# Editing a nanobody against a Robbsia response regulator

The target was a response regulator transcription factor from Robbsia.

Target sequence, possibly a single domain: MTCRVIVADDHPFFLSGVEHVCATMPNIDIIGTATSCDELMACLKTQEENSQSPCDVLVTDFSMPGSRQQDGLRLLSTLRRQHPSMRIIVLTM

Starting nanobody, numbered sequentially rather than by an antibody scheme: QVQLQESGGGLVQAGGSLRLSCAASGSITSFAGIDWDRQAPGKQRELVATIYASGGTYYADSVKGRFTISRDNAKNTVYLQMNSLKPEDTAVYYCNALRLEPTGELLSYWGQGTQVTVSS

This is the structural model for those sequences.
Amino acid sequence: MTCRVIVADDHPFFLSGVEHVCATMPNIDIIGTATSCDELMACLKTQEENSQSPCDVLVTDFSMPGSRQQDGLRLLSTLRRQHPSMRIIVLTM
Amino acid sequence: QVQLQESGGGLVQAGGSLRLSCAASGSITSFAGIDWDRQAPGKQRELVATIYASGGTYYADSVKGRFTISRDNAKNTVYLQMNSLKPEDTAVYYCNALRLEPTGELLSYWGQGTQVTVSS
């Protein structure tokens, strides 16, 4: 069983570190990363076009900047509506 | 856990107004936001309006300028004021609370809905 994960955070070095650590974990597949709201939405659309759910778990920070989504909570609310089976873990602090 | 109760629906003539209420049972101190959604017969559920804990709001284009979402924190209640109603606004209206759980997971809680019917 492989859990398909997308990670969104505006710190690129953090994302690279997470990818490196998760490469040693056989049950976790990081299928995408994003550093902005716009990049995250593009990533989700790409996964949907492959006729798959976008991912099993989205891990995201709350205040990630973006050009079209100025309120991180509005983005997360939209994602909950569009993908009710996708679990969302919010990084706080 | 969180229970939501909608009220205020009914039959109204086109051009009329209604005010919907969404009352939460128990504490709402950790709600990140509250939505109003609607679903007309044979159509997909659509977002109508959102109010966030910050007080920020969002409206679908189809209701901008006609609908106003507001919150009364003392009563743990969110309202949707619907003015200049059109037959196209006929739907079941649902409230949805978005809560960040202590585990870090973001979950949605739905009410049972209230019917709004706008006659021409």
């Amino acid at each position: 069983m492989t859990c398909r994960v997308i990670v969104a955070d505006d710190h690129p070095f953090f994302l690279s570190g997470v990818e490196h650590v998760c490469a040693t974990m056989p049950n976790i597949d990081i299928i995408g990363t994003a550093t902005s709201c716009d990049e995250l939405m593009a990533c989700l659309k790409t996964q949907e076009e492959n006729s798959q759910s976008p991912c099993d778990v989205l891990v995201t920070d709350f205040s990630m900047p973006g050009s079209r989504q100025q309120d991180g909570l509005r983005l997360l609310s939209t994602l909950r509506r569009q993908h009710p089976s996708m679990r969302i873990i919010v990084l706080t602090m | 856990q969180v229970q939501l109760q909608e009220s205020g629906g009914g039959l109204v003539q086109a051009g009329g107004s209604l005010r919907l209420s969404c009352a939460a049972s128990g504490s709402i101190t950790s709600f990140a936001g509250i939505d109003w959604d609607r679903q007309a017969p044979g159509k997909q559920r659509e977002l109508v309006a959102t109010i966030y804990a910050s007080g920020g709001t969002y409206y679908a284009d189809s209701v901008k300028g006609r609908f106003t979402i507001s919150r009364d924190n003392a009563k743990n209640t969110v309202y949707l004021q619907m003015n200049s109603l059109k037959p196209e606004d006929t739907a079941v209206y649902y409230c949805n609370a978005l809560r960040l759980e202590p585990t870090g997971e973001l979950l949605s809680y739905w009410g049972q809905g209230t019917q709004v019917t706008v006659s021409s």

All structures and binding changes described here were predicted by computation, and none was observed experimentally.

## G104I/S108E

The first step, G104I/S108E in CDR3, made predicted binding far weaker. Binder G104 had formed a backbone hydrogen bond with target V90, while S108 had only grazed target R80. The variant could not be placed reliably on the target, so neither edit could be singled out. The starting nanobody remained the parent sequence, the design on which the next edits were made.

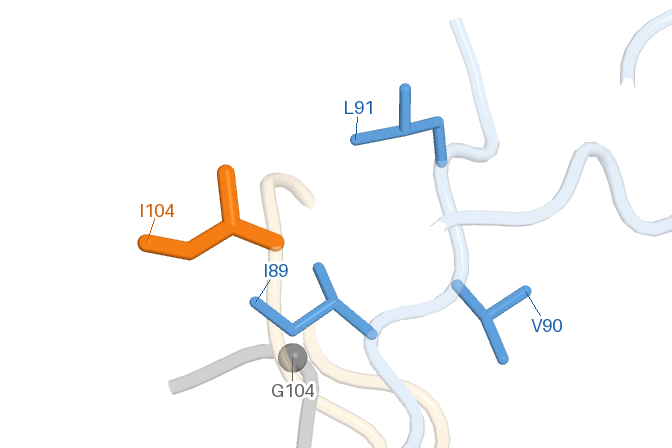
G104I beside target I89, V90 and L91, with the old side chain gray, the new one orange and target residues blue. Each close-up shows one of several predicted models, with close polar atoms joined by dashes; only those that persist from model to model count as bonds in the text.

## A32V/L106Y

With A32V/L106Y, predicted affinity was far lower, and both edits were discarded. In CDR1, A32 had rested against target L73. In CDR3, L106 had packed against target L76 and I88 and hydrogen-bonded to the I88 backbone. Tyrosine may have been too bulky or polar for that hydrophobic site, but no dependable structure emerged to separate its effect from the valine's.

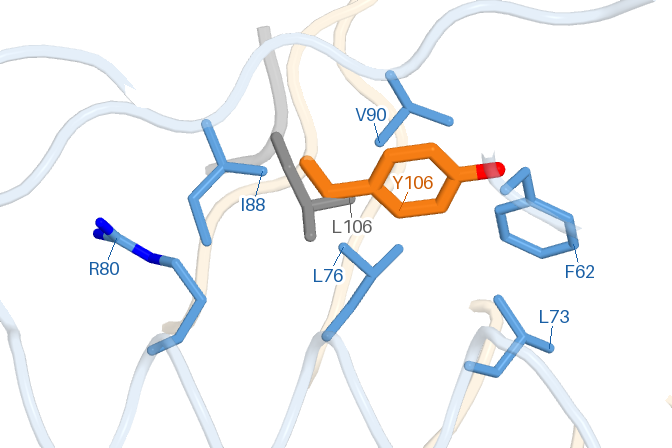
L106Y among target F62, L73, L76, R80, I88 and V90.

## A32L/S108D

A32L/S108D was predicted to stabilize the complex and became the parent sequence. Binder L32 kept the contact with target L73 and also reached F62, extending the hydrophobic packing. Binder D108 replaced a marginal contact with packing and a salt bridge to target R80. Together these gains apparently outweighed the loss of packing between binder L47 and target R81, and between binder Y52 and target R74.

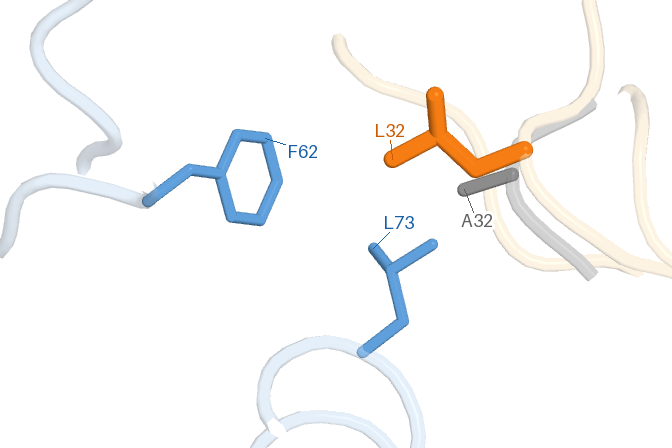
A32L with target F62 and L73.

## D35E/L98V/L100S/G104D

Predicted binding was much weaker after D35E/L98V/L100S/G104D, which was not retained. In the parent sequence, CDR1 residue D35 formed a salt bridge with target R81. In CDR3, L98 lay against target S77, while L100 and G104 engaged target V90 through packing and a backbone bond, respectively. Shortening both leucines could have removed useful packing, although the cause stayed unresolved without a credible model of the complex.

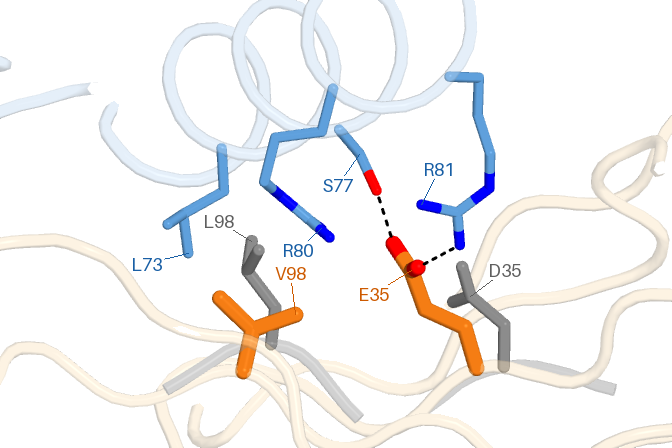
D35E and L98V near target L73, S77, R80 and R81.

## S54H/E105W

The next step, S54H/E105W, lowered predicted affinity and was set aside. In CDR2, H54 only brushed target Q69, Q70 and L73. In CDR3, W105 spread over target V57, R87, I88 and I89 but gave up the glutamate's salt bridge to R87. Packing against target R80 also passed from binder D108 to L106. The broader contact of tryptophan may have been a poor exchange for a complementary charge.

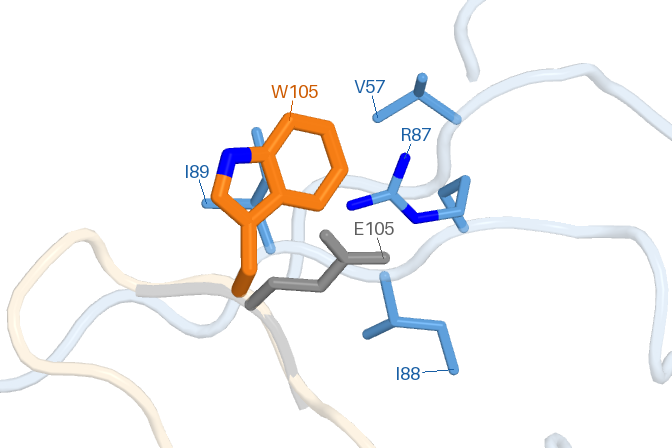
E105W with target V57, R87, I88 and I89.

## G104R

G104R alone strengthened predicted binding and was carried forward. The binder kept its backbone bond to target V90, while the arginine added hydrogen bonds to the backbones of target V90 and T92 and to the T92 side chain. A long, flexible residue rich in hydrogen-bond donors seemed well suited to the polar groups where the target strand ran into a loop.

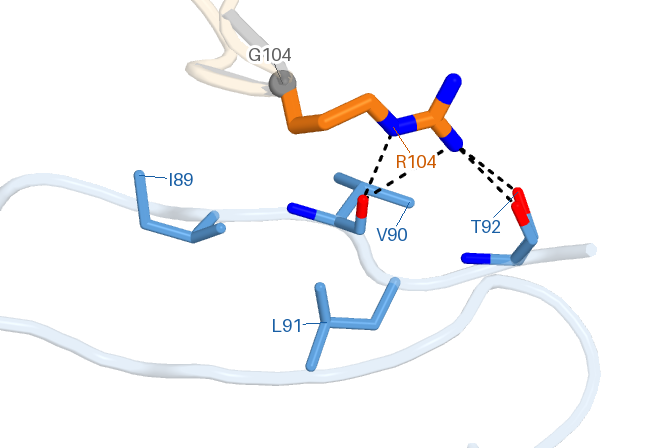
G104R alongside target I89, V90, L91 and T92.

## G56S/L98K/T103N/R104G

G56S/L98K/T103N/R104G was predicted to destabilize the complex, so the parent sequence stood. Returning to glycine removed the arginine's added bonds to target V90 and T92. Binder K98 still met target S77 but brought a positive charge close to target R81. Either change could have been costly, even though binder L47 regained its packing on R81. Neither S56 nor N103 of the binder made a lasting target contact.

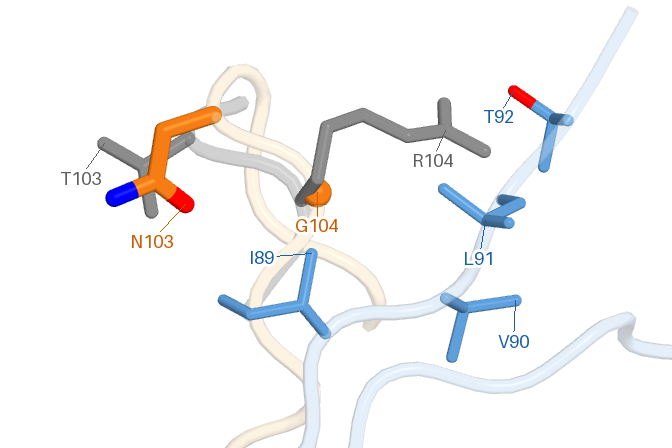
R104G and T103N, shown with target I89 through T92.

## G56W/L100N

Predicted affinity fell with G56W/L100N, and the pair was dropped. In CDR2, W56 packed against target Q70, which glycine had scarcely reached. Binder N100, however, traded the leucine's packing on target V90 for glancing contacts with V90, T92 and M93. Binder L106 gained contact with V90, while R104 lost its side-chain bond to that residue's backbone. Disturbed contacts around target V90 plausibly outweighed the gain in CDR2.

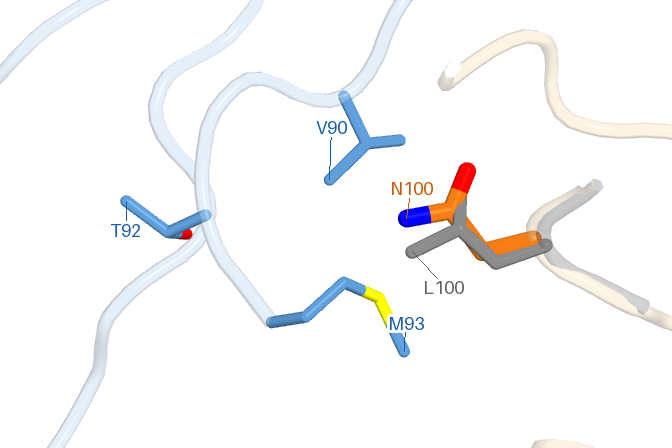
L100N near target V90, T92 and M93.

## F31L/I34V

F31L/I34V left predicted binding essentially unchanged and was not adopted. Neither CDR1 position held a steady contact with the target before or after, consistent with the tolerance of smaller hydrophobic side chains there.

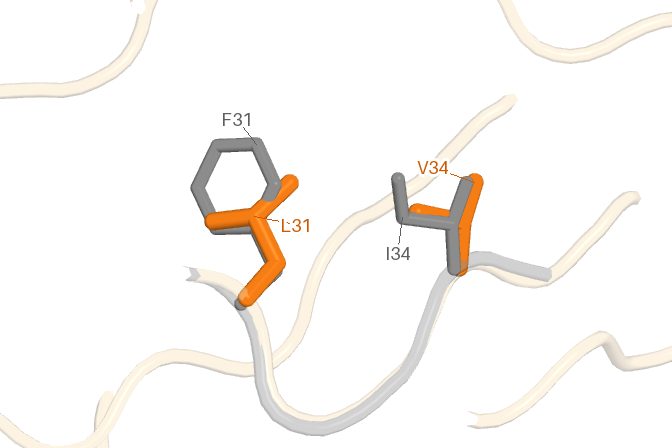
F31L and I34V, with no target residue near enough to draw.

## F31L/S54N

For F31L/S54N, predicted affinity was about the same, and the parent sequence was kept. Binder L31 made no persistent contact, and N54 merely skimmed target Q69 and Q70. Elsewhere, binder T57 gained a backbone hydrogen bond to target Q70, binder L47 met target R81, and L106 replaced D108 in packing against target R80. These rearrangements brought no evident net benefit.

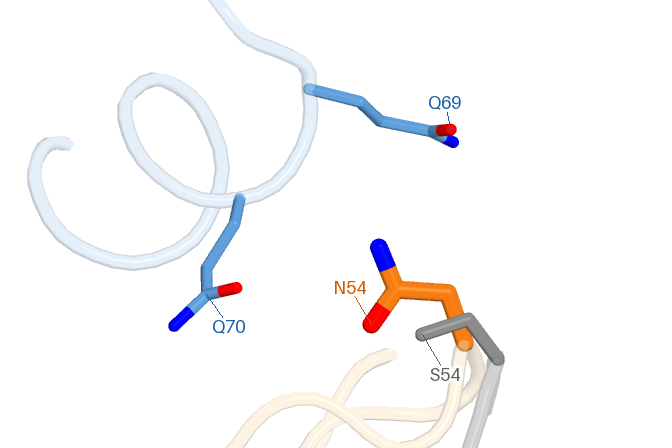
S54N beside target Q69 and Q70.

## A53G

A53G had no appreciable effect on the predicted stability of the complex and was not taken up. Neither alanine nor glycine at this CDR2 position engaged the target consistently, so the lost methyl group had probably contributed little.

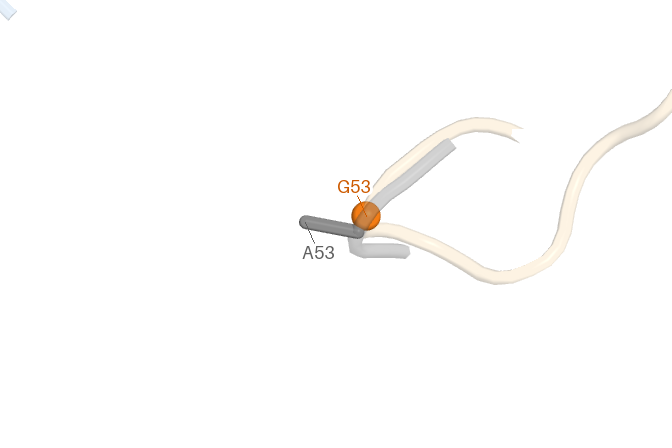
A53G, with no target residue within drawing range.

## T29S/R104G

T29S/R104G gave weaker predicted binding and was rejected. Position 29 in CDR1 had no stable target contact in either form. Binder G104 preserved the backbone pairing with target V90 but lacked the arginine's extra bonds to V90 and T92. Because this reversed the earlier G104R step, the missing arginine was the likelier cause.

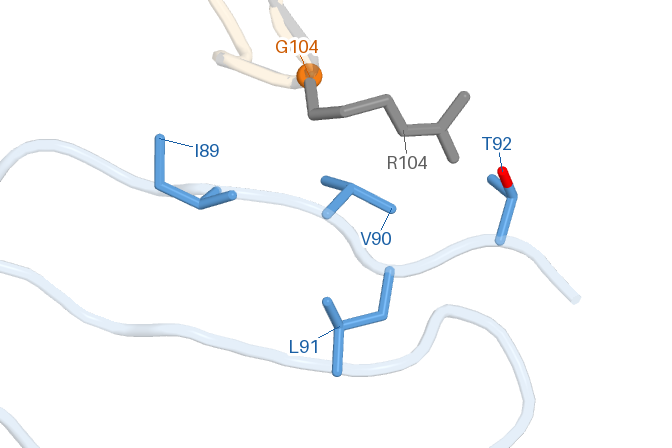
R104G with target I89, V90, L91 and T92.

## L106E/D108K

L106E/D108K was predicted to destabilize the complex severely and went no further. Binder L106 had sat against target L76 and I88, and D108 had paired with target R80. No reliable bound arrangement was found for the variant. In the earlier geometry, the edits would have put a carboxylate on a hydrophobic patch and a lysine beside an arginine, both presumably unfavorable.

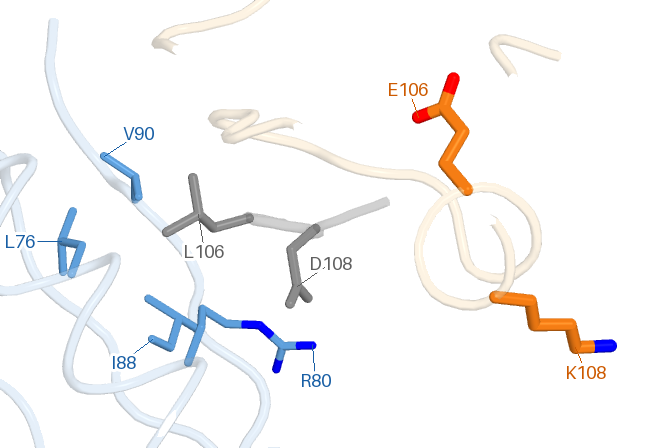
L106E and D108K superimposed on the earlier design's pose, with target L76, R80, I88 and V90.

## E105D

Predicted affinity was lower with E105D, so glutamate stayed. The binder's aspartate still formed a salt bridge with target R87 but no longer packed against R87 or I89. This single edit preserved charge and removed just one methylene group, suggesting that the position needed reach as well as a negative charge.

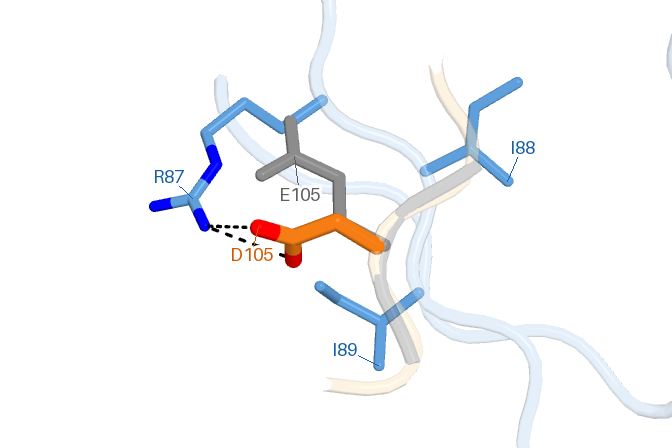
E105D next to target R87, I88 and I89.

## D35P/L98I

D35P/L98I weakened predicted binding, and neither edit was kept. Binder P35 touched target R81 but could not replace the aspartate's salt bridge, whereas I98 packed against target S77 as leucine had. The lost charge pair offered the simplest explanation, although effects of proline on the backbone or of isoleucine's different shape could not be excluded.

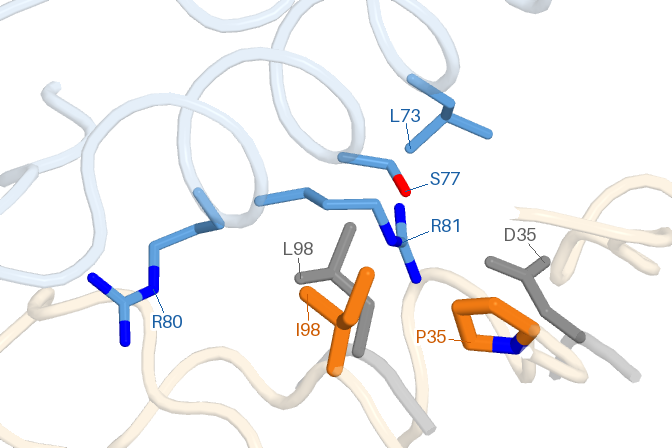
D35P and L98I with target L73, S77, R80 and R81.

## R104K/L106N

After R104K/L106N, predicted affinity was much lower, and the parent sequence remained in place. Binder R104 had hydrogen-bonded to target V90 and T92, and L106 had covered target L76 and I88. Lysine offered fewer hydrogen-bonding options and asparagine was a poor match for a nonpolar surface, but the variant's placement was too uncertain to confirm either explanation.

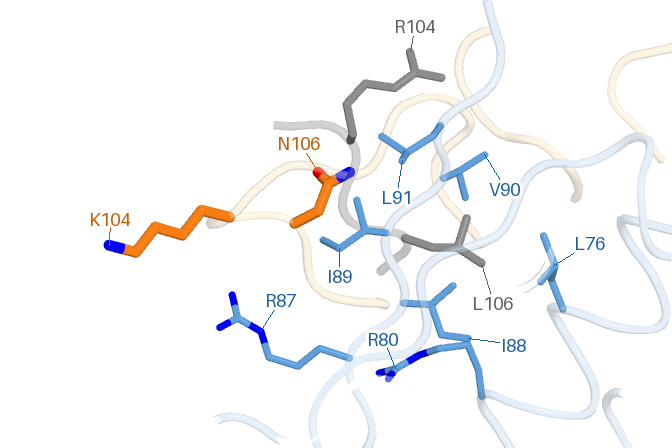
L106N and R104K overlaid on the earlier design's pose, with target L76, R80 and R87 through L91.

## F31L/G33S/S54N/L100Y

Predicted binding was stronger with F31L/G33S/S54N/L100Y, and all four edits were retained. Binder Y100 kept the packing on target V90, reached M93 and hydrogen-bonded to the V90 backbone. Binder N54 now packed against target L73, S33 lightly touched target S77, and L31 still had no steady contact.

Neighboring contacts shifted too. Binder L32 gained target M93, binder L47 regained target R81, and the R104 side chain exchanged its bond to the V90 backbone for one to target L91. Binder Y52 and E105 lost packing on target Q70 and I89, respectively. Since F31L/S54N had been neutral, the tyrosine was a plausible source of the gain, but it was never separated from G33S or the other edits.

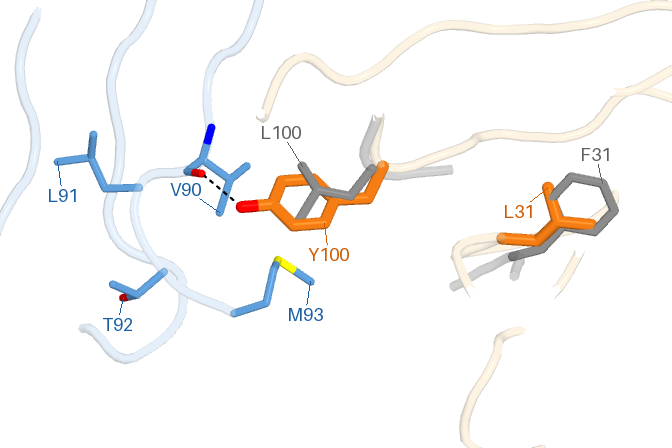
L100Y and F31L, shown with target V90, L91, T92 and M93.

## The resulting design

The best design overall carried F31L/A32L/G33S/S54N/L100Y/G104R/S108D. Its predicted binding was far stronger than that of the starting nanobody, and its interface was modelled with confidence.

Final sequence: QVQLQESGGGLVQAGGSLRLSCAASGSITSLLSIDWDRQAPGKQRELVATIYANGGTYYADSVKGRFTISRDNAKNTVYLQMNSLKPEDTAVYYCNALRYEPTRELLDYWGQGTQVTVSS

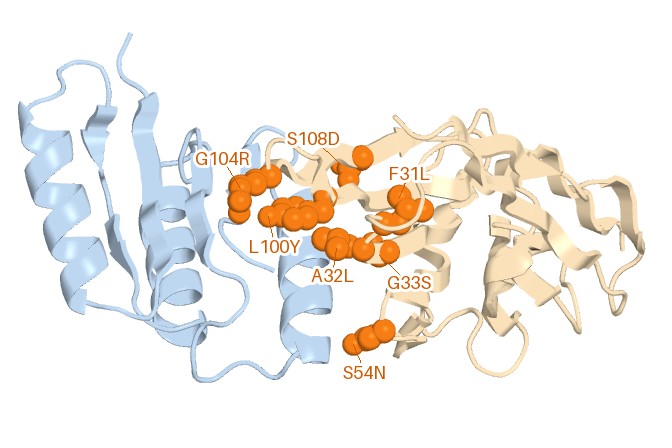
The whole final complex, with the target pale blue, the binder pale orange and side chains that differ from the start as orange spheres.

## What this target wants from a binder

The predictions favored a CDR3 paired with the target strand through backbone bonds from binder positions 104 and 106 to target V90 and I88. Single edits supported arginine at 104, which donated extra hydrogen bonds, and glutamate over the shorter aspartate at 105, opposite target R87. Combined edits pointed to leucine at 106 for the patch around target L76 and I88, and to tyrosine at 100 for target V90 and M93.

Along the target helix, the preferred design covered L73 with binder L32, Y52 and N54, and met target S77 with binder L98. Acidic binder residues matched the arginines, with D35 and framework D37 facing target R81 and D108 facing target R80. Edits at binder positions 31, 34 and 53 made little predicted difference.

The predictions disfavored designs with polar or charged replacements for binder L106, small polar residues at 100, lysine at 98 or 108, or no acidic side chain at 35 or 105. Those warnings came from combined edits and were less certain individually, but together they favored keeping hydrophobic patches covered and the target's arginines paired with negative charges.